# Recognition of PhnN by a minibinder

The target is ribose 1,5-bisphosphate phosphokinase PhnN from Hyphomicrobiales.

Target sequence: MTGEDHILEDRPKCGGMRREGGVFVAIVGPSGAGKDTLIRRARDQFREDGRIHFVRRVITRDVDLASEDHATMTPEAFEAAEKKGAFALSWAAHGLHYGLPAEIDKRIAEGQVVVANVSRRVLPDIEARYPHALVVEVTASVDVLAERLSQRGRETREAIAARLARNVPVALEACEVVKIDNSGPVENAAGMLVRLLTDRLNWREAAASLRKD

Starting minibinder sequence: MRKIKFRLIAPIPDYNMKEGKPVVEPIYHIRFTDEKFLEYLAKKLGKNPEELGDRVEAFVNPASGKVQVFIPKLDISAEITLEEYKEILEKVLR

Backbone model:
Amino acid sequence: MTGEDHILEDRPKCGGMRREGGVFVAIVGPSGAGKDTLIRRARDQFREDGRIHFVRRVITRDVDLASEDHATMTPEAFEAAEKKGAFALSWAAHGLHYGLPAEIDKRIAEGQVVVANVSRRVLPDIEARYPHALVVEVTASVDVLAERLSQRGRETREAIAARLARNVPVALEACEVVKIDNSGPVENAAGMLVRLLTDRLNWREAAASLRKD
Amino acid sequence: MRKIKFRLIAPIPDYNMKEGKPVVEPIYHIRFTDEKFLEYLAKKLGKNPEELGDRVEAFVNPASGKVQVFIPKLDISAEITLEEYKEILEKVLR
Repeated sequence: MTGEDHILEDRPKCGGMRREGGVFVAIVGPSGAGKDTLIRRARDQFREDGRIHFVRRVITRDVDLASEDHATMTPEAFEAAEKKGAFALSWAAHGLHYGLPAEIDKRIAEGQVVVANVSRRVLPDIEARYPHALVVEVTASVDVLAERLSQRGRETREAIAARLARNVPVALEACEVVKIDNSGPVENAAGMLVRLLTDRLNWREAAASLRKD
Repeated sequence: MRKIKFRLIAPIPDYNMKEGKPVVEPIYHIRFTDEKFLEYLAKKLGKNPEELGDRVEAFVNPASGKVQVFIPKLDISAEITLEEYKEILEKVLR
């Protein structure tokens, strides 16, 4: 007999479909890994490409500190918007609330690739909501994470240690997962992300041309 | 020889740099449900077997010689060496 246990095997839920539809590219990883910088670099590269959309997250703030990478709302405005269905997905982390605009559902239904920085905690919701998902886990060495986090000046040594102890890998079986190491110069990891997205866009064009009715 | 209860979930492409060049190397995501494997792993980690629950997720990285082990019940990870991982497997297979 083999060493395998087949009692509870499940089929992939979001992989293996050959239907038309967009792809949700979830960028996850620990704080200090440089996810927003990588996404910004990739967005600049794909700025004029209508096949791909980089989601501008909505984040709660007491004061509007919006940037090109995200929008802000007060907590009260966020709650009201959430009740009105303004977000396709929302979550809470680090005392803040995050939302992805509901328009991304239409973009994915139209066949676009959608890229978003998200908490790993919403990955099950992404799997349930979208037919195709790619999870890109951005990592960095413990030394690099600790240095980047300490330079921000907002966290105690205890808070940094807690973040590093919760550096939990993505453990999904239903979606494709890839990892990108951002321990070195950001240009290297950004190039890897751009290559990955380019390959995904080219693959989807080839698959669409095969008429999968 | 005893059989180990496990499932290979996926190879995971790991994009990184070696000697200034981009490389892609596999990390193997393996789910272990074997009671003896969980017992020996718990001992290696200084934990009671009950803390590990009914499964762990191992991420075996041959290139780095390291194995990251995620314990879903505790929502934490730990690291052991590939040598320690093989040692556990040998003990379980007895």

Every structure and outcome here is a computed prediction, and none comes from a binding measurement.

## The pairing strand and an outlying helix

The first candidate carries Pro13→Leu in the binder's second strand and is far inferior to the starting design by the score. Pro13 rests against target Val178, and its backbone hydrogen-bonds to that of target Lys179. With leucine, the binder cannot be placed reliably on the target, so there are no new contacts to explain the loss. The starting design remains the running best.

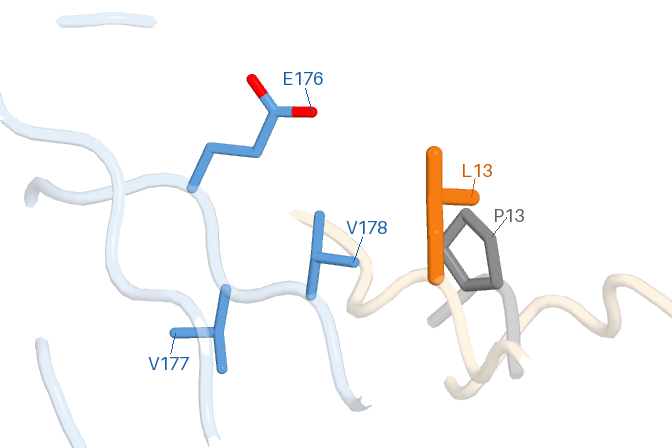
Pro13→Leu beside target Glu176, Val177 and Val178, with the old side chain in gray, the new one in orange and target residues in blue. Throughout, dashed lines are the polar contacts of just the one model drawn; the text counts only contacts that most of the models share.

With Lys36→Val, in the binder's first helix, predicted affinity is essentially unchanged. Neither side chain makes a lasting contact with the target, which probably explains why removing the charge matters so little. The substitution is not kept.

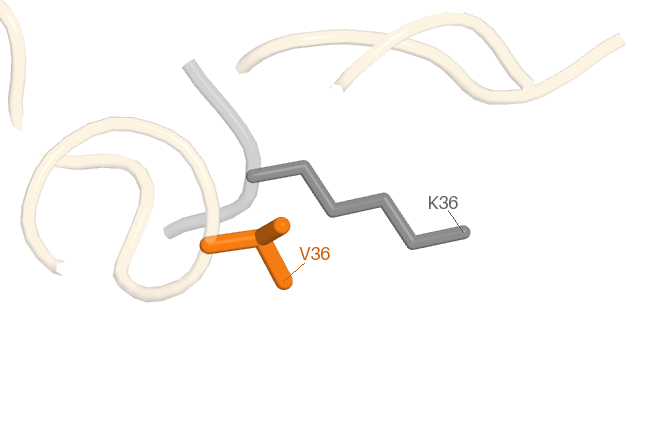
Lys36→Val, with no target residue near enough to be drawn.

Ile12→Val, back in the second strand, decreases predicted affinity sharply. Ile12 lies across Val177, Val178 and Lys179 of the target strand, whereas the valine candidate has no dependable binding geometry. Valine is just as branched but one carbon smaller, suggesting that the site needs isoleucine's full reach.

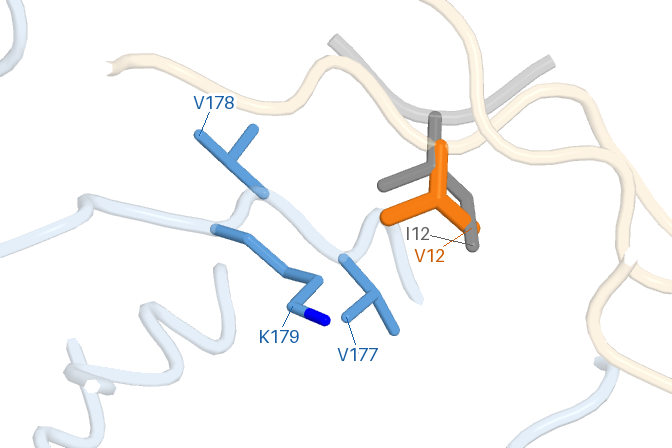
Ile12→Val opposite target Val177, Val178 and Lys179.

The candidate combining Lys3→Leu, Phe6→Asp, Tyr15→Trp and Met17→Arg is far inferior by the score. In the running best, loop residue Lys3 and first-strand Phe6 only graze target Gly3 and Glu4. Tyr15 is much more involved: it sits against target Val178, Lys179, Ile180 and Met192, and pairs through its backbone with Lys179 and Asp181. Binder Met17 meets Asn188 and Met192 on a target helix. No trustworthy complex emerges for the candidate. Added bulk and charge on this largely nonpolar patch are plausible causes, but the four effects cannot be separated.

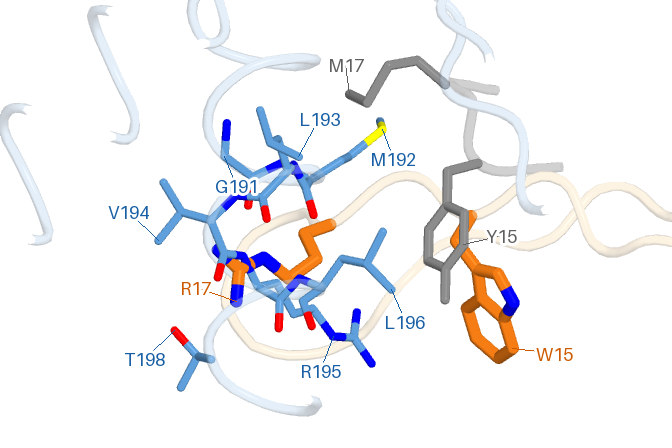
Tyr15→Trp and Met17→Arg, overlaid on the earlier design's pose, near target Met192, Arg195 and Leu196.

Ile12→Glu brings a large decrease in predicted affinity. The isoleucine's fit against target Val177 through Lys179 gives way to an uncertain placement of the whole binder. Although glutamate could in principle pair with the lysine, a carboxylate is probably a poor partner for the two valines.

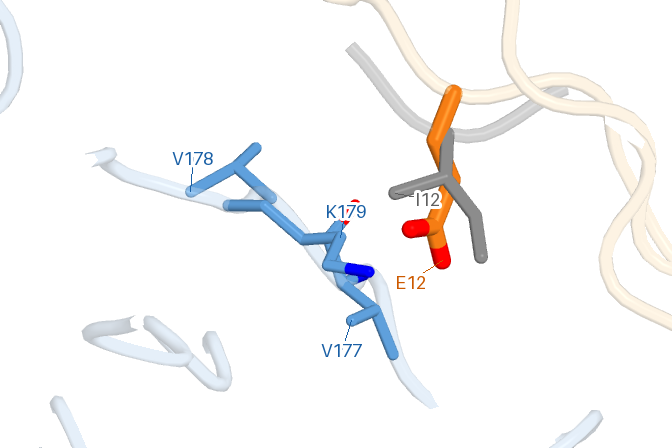
Ile12→Glu, overlaid on the earlier design's pose, with target Val177, Val178 and Lys179.

## The face and edge of the sheet

Phe59→Val, in the binder's fourth strand, is far inferior by the score. The phenyl ring covers Pro169, Val170 and Ala171 in the loop preceding the target strand, and without it no reliable complex is predicted. Aromatic rings stack well on proline, and valine likely offers too little surface to do the same job.

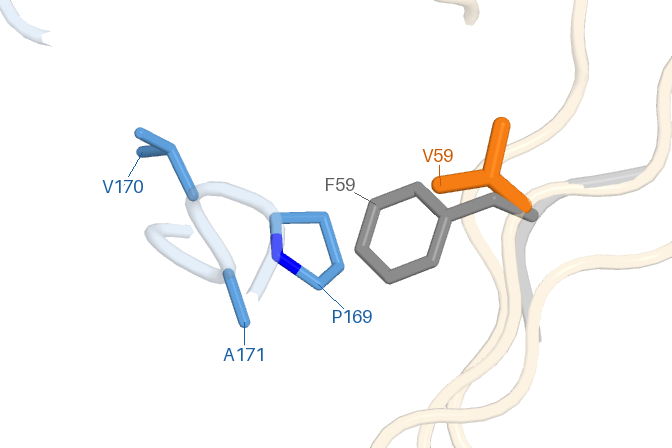
Phe59→Val, overlaid on the earlier design's pose, beside target Pro169, Val170 and Ala171.

When Pro13→Leu, Asn16→His and Gln68→Glu are made together, predicted affinity increases. Leu13 gives up proline's contact with target Val178 but hydrogen-bonds to the backbone of Val177 as well as Lys179. His16 leans on target Asp181, as asparagine did. In the fifth strand, Glu68 only brushes target Asn167 and Pro169, where glutamine had a hydrogen bond to the former's backbone and packed against the latter. Binder Ile27 also parts from target Lys179, and binder Asp75 loses its salt bridge to target Arg120.

Leucine has the backbone NH that proline lacks, which may extend the strand pairing. Yet the same substitution fares badly alone, so any benefit seems to depend on its companions. All three pass into the new running best.

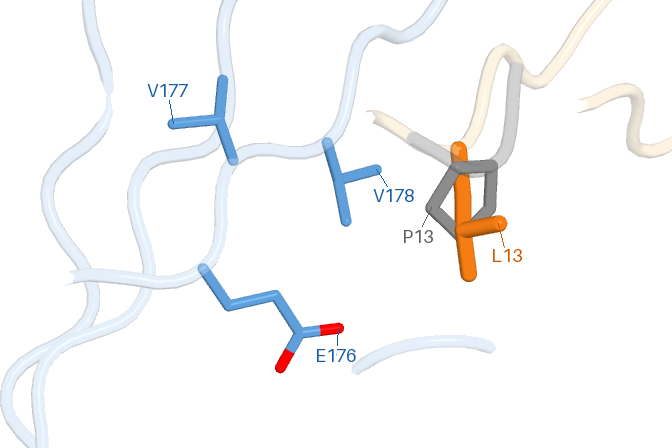
Pro13→Leu in the combined candidate, with target Glu176, Val177 and Val178.

Met17→Arg, now on its own, decreases predicted affinity steeply. Methionine nestles against target Asn188 and Met192, while arginine leaves the binder without a credible position. The helix surface apparently prefers an uncharged, flexible partner. This substitution could also account for the earlier fourfold candidate's result, leaving the effect of Tyr15→Trp unknown.

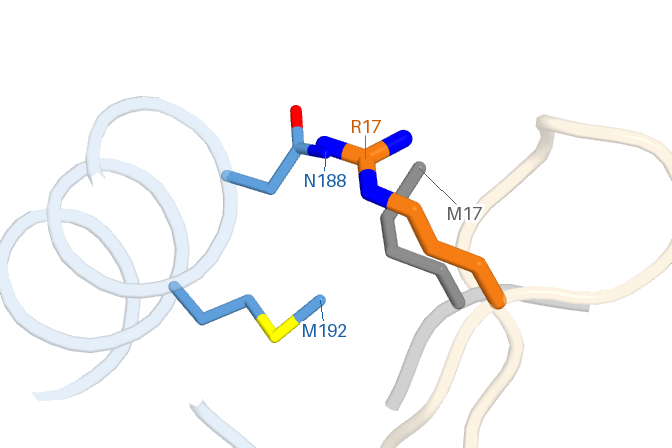
Met17→Arg, overlaid on the earlier design's pose, against target Asn188 and Met192.

## Along the target from Glu173 to Lys179

Ala10→Arg, in the loop before the binder's second strand, is superior by the score and is carried forward. Alanine has no persistent partner, but arginine reaches target Glu176. The binder shifts, so that Tyr15 gains contact with target Lys179 and Leu13 loses its backbone bond to target Val177. A long, positive side chain plausibly suits this acidic stretch, although no salt bridge is modelled for it.

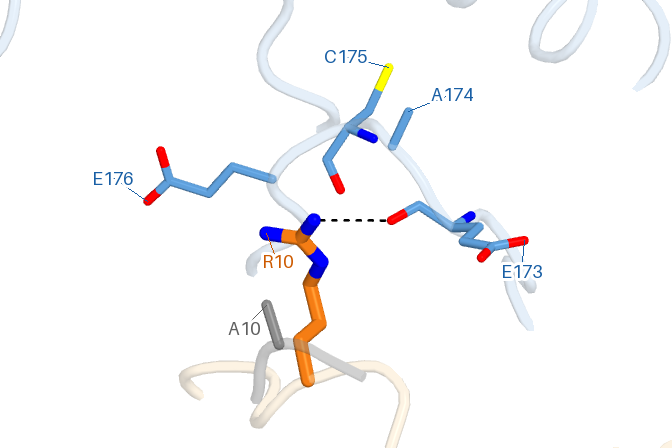
Ala10→Arg near target Glu173, Ala174, Cys175 and Glu176.

With Asp14→Trp, in the second strand, predicted affinity increases. Aspartate scarcely reaches target Lys179 in the running best; tryptophan lies against it, while binder Tyr15 gives up its packing there. The broad indole may suit the lysine's hydrocarbon stem better than a short, oppositely charged side chain does. This candidate becomes the running best.

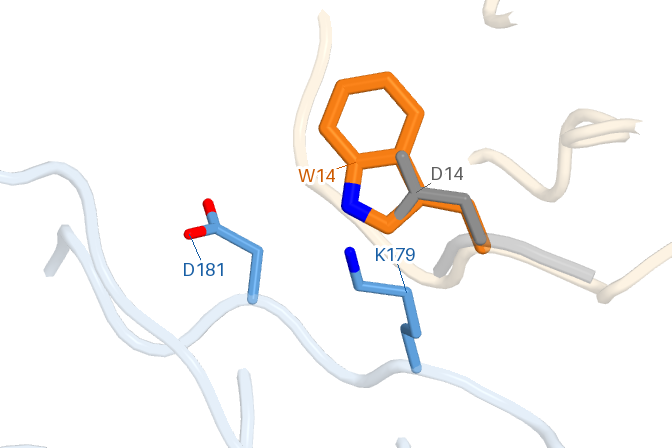
Asp14→Trp with target Lys179 and Asp181.

A candidate bearing Ile9→Ser, Arg10→Met and Phe70→Tyr is inferior by the score and is set aside. In the running best, Ile9 touches target Glu173, while Arg10 meets Glu176 and hydrogen-bonds to the target backbone at Glu173 and Cys175. Neither replacement keeps hold of the target. In the fifth strand, Tyr70 retains target Val168 and Pro169 but loses Ala171. Binder Arg7 also loses its salt bridge to target Glu173, and binder Ser77 its bond to target Asn167. The disengaged loop is a likely contributor, though no substitution is isolated.

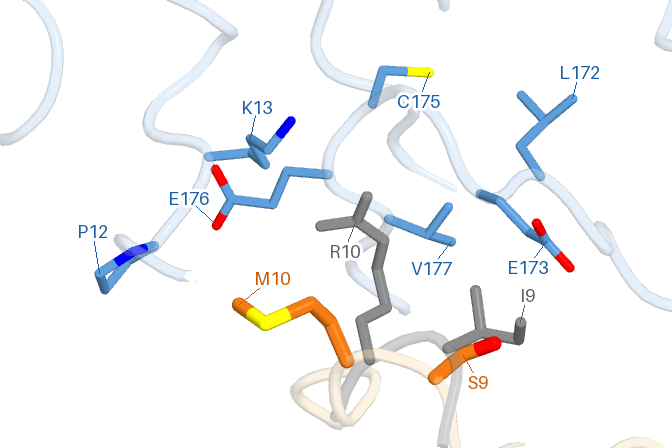
Arg10→Met and Ile9→Ser near target residues including Glu173, Cys175 and Glu176.

## Around target Ala171 and the adjoining strand

Together, Tyr40→Lys, Glu57→His, Ser77→Ala and Lys91→Glu increase predicted affinity, and all four join the running best. Binder positions 40 and 91 lie in helices and make no stable target contact before or after. In the fourth strand, His57 keeps target Ala171 and adds Glu173. In the sixth, Ala77 trades serine's hydrogen bond to the backbone of target Asn167 for contact with Val168. The binder moves, and Arg10 loses its hydrogen bonds to the target backbone. Removing a negative charge near Glu173 and adding nonpolar contact may both help, but neither is tested alone.

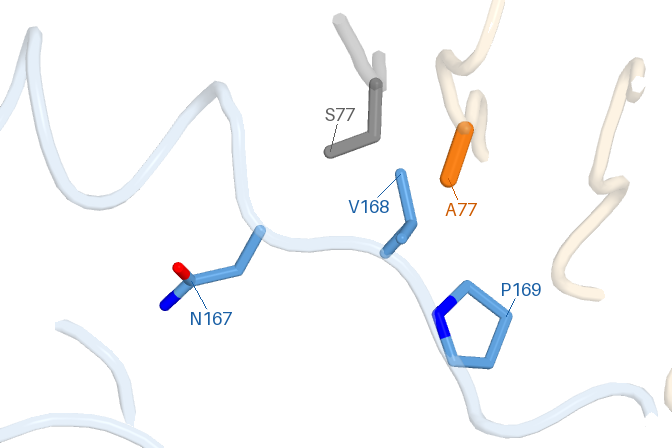
Ser77→Ala beside target Asn167, Val168 and Pro169.

Phe70→Leu decreases predicted affinity, so phenylalanine stays. Leucine still meets target Val168 and Pro169 but, like tyrosine earlier, misses Ala171. The exact fit of the phenyl ring across this loop appears to matter beyond simple hydrophobicity.

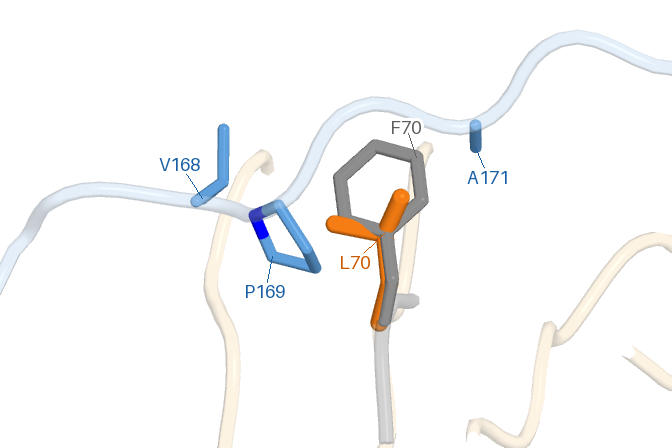
Phe70→Leu with target Val168, Pro169 and Ala171.

The combination of Pro11→Met, Leu13→Tyr and His29→Met is inferior by the score and is not kept. Loop residue Met11 loses proline's faint contact with target Val177. Tyr13 preserves the backbone bond to target Lys179, and third-strand Met29 still touches target Ala171. Elsewhere, binder Arg10 regains its bonds to the target backbone and binder His57 hydrogen-bonds to target Glu173. However, binder Arg10, Arg31 and His57 stop packing against target Glu176, Glu173 and Ala171, respectively. These mixed changes point to no clear cause.

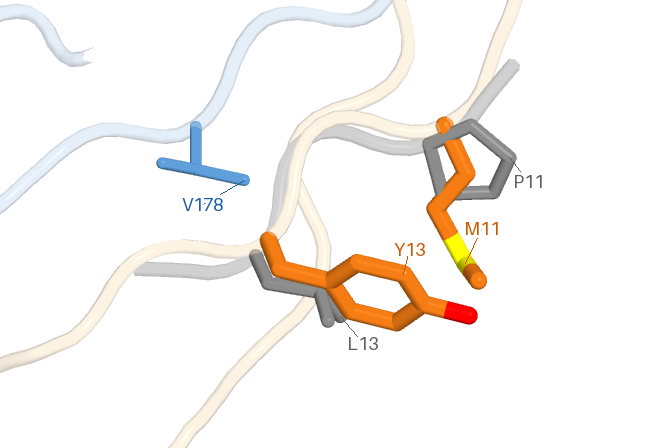
Leu13→Tyr and Pro11→Met near target Val178.

With Ile12→Phe, Arg31→Asn, Thr33→Ser and Glu68→Asn, predicted affinity decreases greatly. Phe12 keeps target Val177 and Lys179 but exchanges Val178 for Val170. In the third strand, Asn31 offers target Glu173 only a hydrogen bond in place of arginine's packing and salt bridge. Asn68 loosens from target Pro169, and binder loop position 33 stays out of contact. Leu13 recovers its backbone bond to target Val177, evidently without compensating. A misfit at position 12 and the lost charge pair are both reasonable suspects.

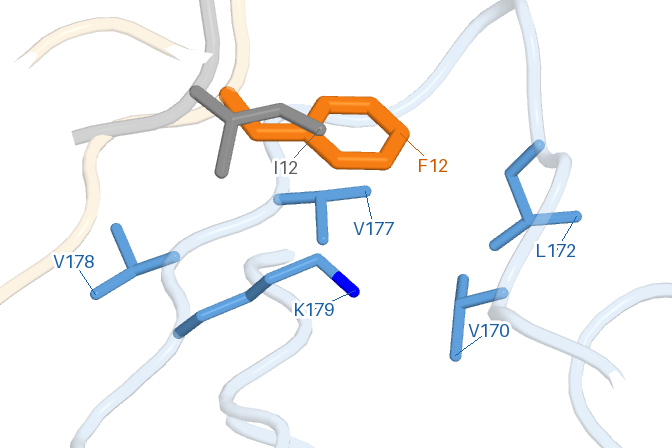
Ile12→Phe among target Val170, Leu172, Val177, Val178 and Lys179.

## The interface as a whole

The best design overall is the candidate that adds Tyr40→Lys, Glu57→His, Ser77→Ala and Lys91→Glu to the earlier Pro13→Leu, Asn16→His, Gln68→Glu, Ala10→Arg and Asp14→Trp. It is far superior to the starting design by the score, and its interface is predicted with confidence.

Final sequence: MRKIKFRLIRPILWYHMKEGKPVVEPIYHIRFTDEKFLEKLAKKLGKNPEELGDRVHAFVNPASGKVEVFIPKLDIAAEITLEEYKEILEEVLR

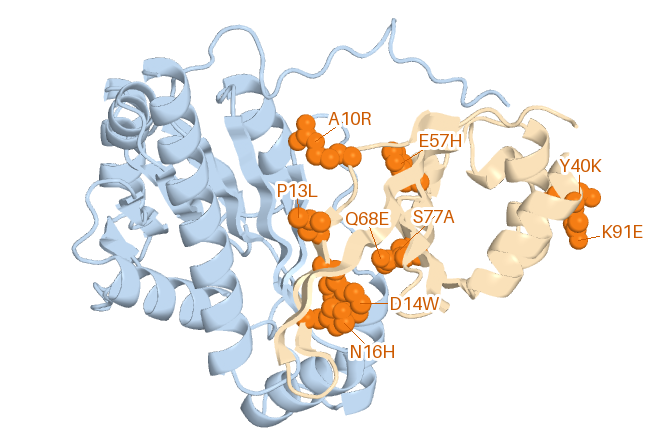
The final complex, with the target in pale blue, the binder in pale orange and side chains that differ from the start as orange spheres.

The predictions favor a binder strand that pairs with the target backbone at Lys179 and Asp181 and covers the neighboring side chains. On that strand they favor isoleucine at 12, a broad ring at 14 against target Lys179, and methionine at 17 against the target helix. Binder Tyr15 spans target Val178, Ile180, Met192 and Leu196.

Over the target loop from Val168 to Ala171, they favor phenylalanine at binder positions 59 and 70, accompanied in the best design by a small Ala77. Around target Glu173 and Glu176, the preferred arrangement has arginine at binder positions 10 and 31, together with nonpolar Ile9 and non-acidic His57. Of these four, only Arg10 is tested alone.

The predictions argue against shortening or charging position 12, placing arginine at 17, and replacing either phenylalanine with a smaller aliphatic residue. Extra hydrogen bonds do not by themselves signal a gain, since several candidates improve while losing them and others decline while adding them.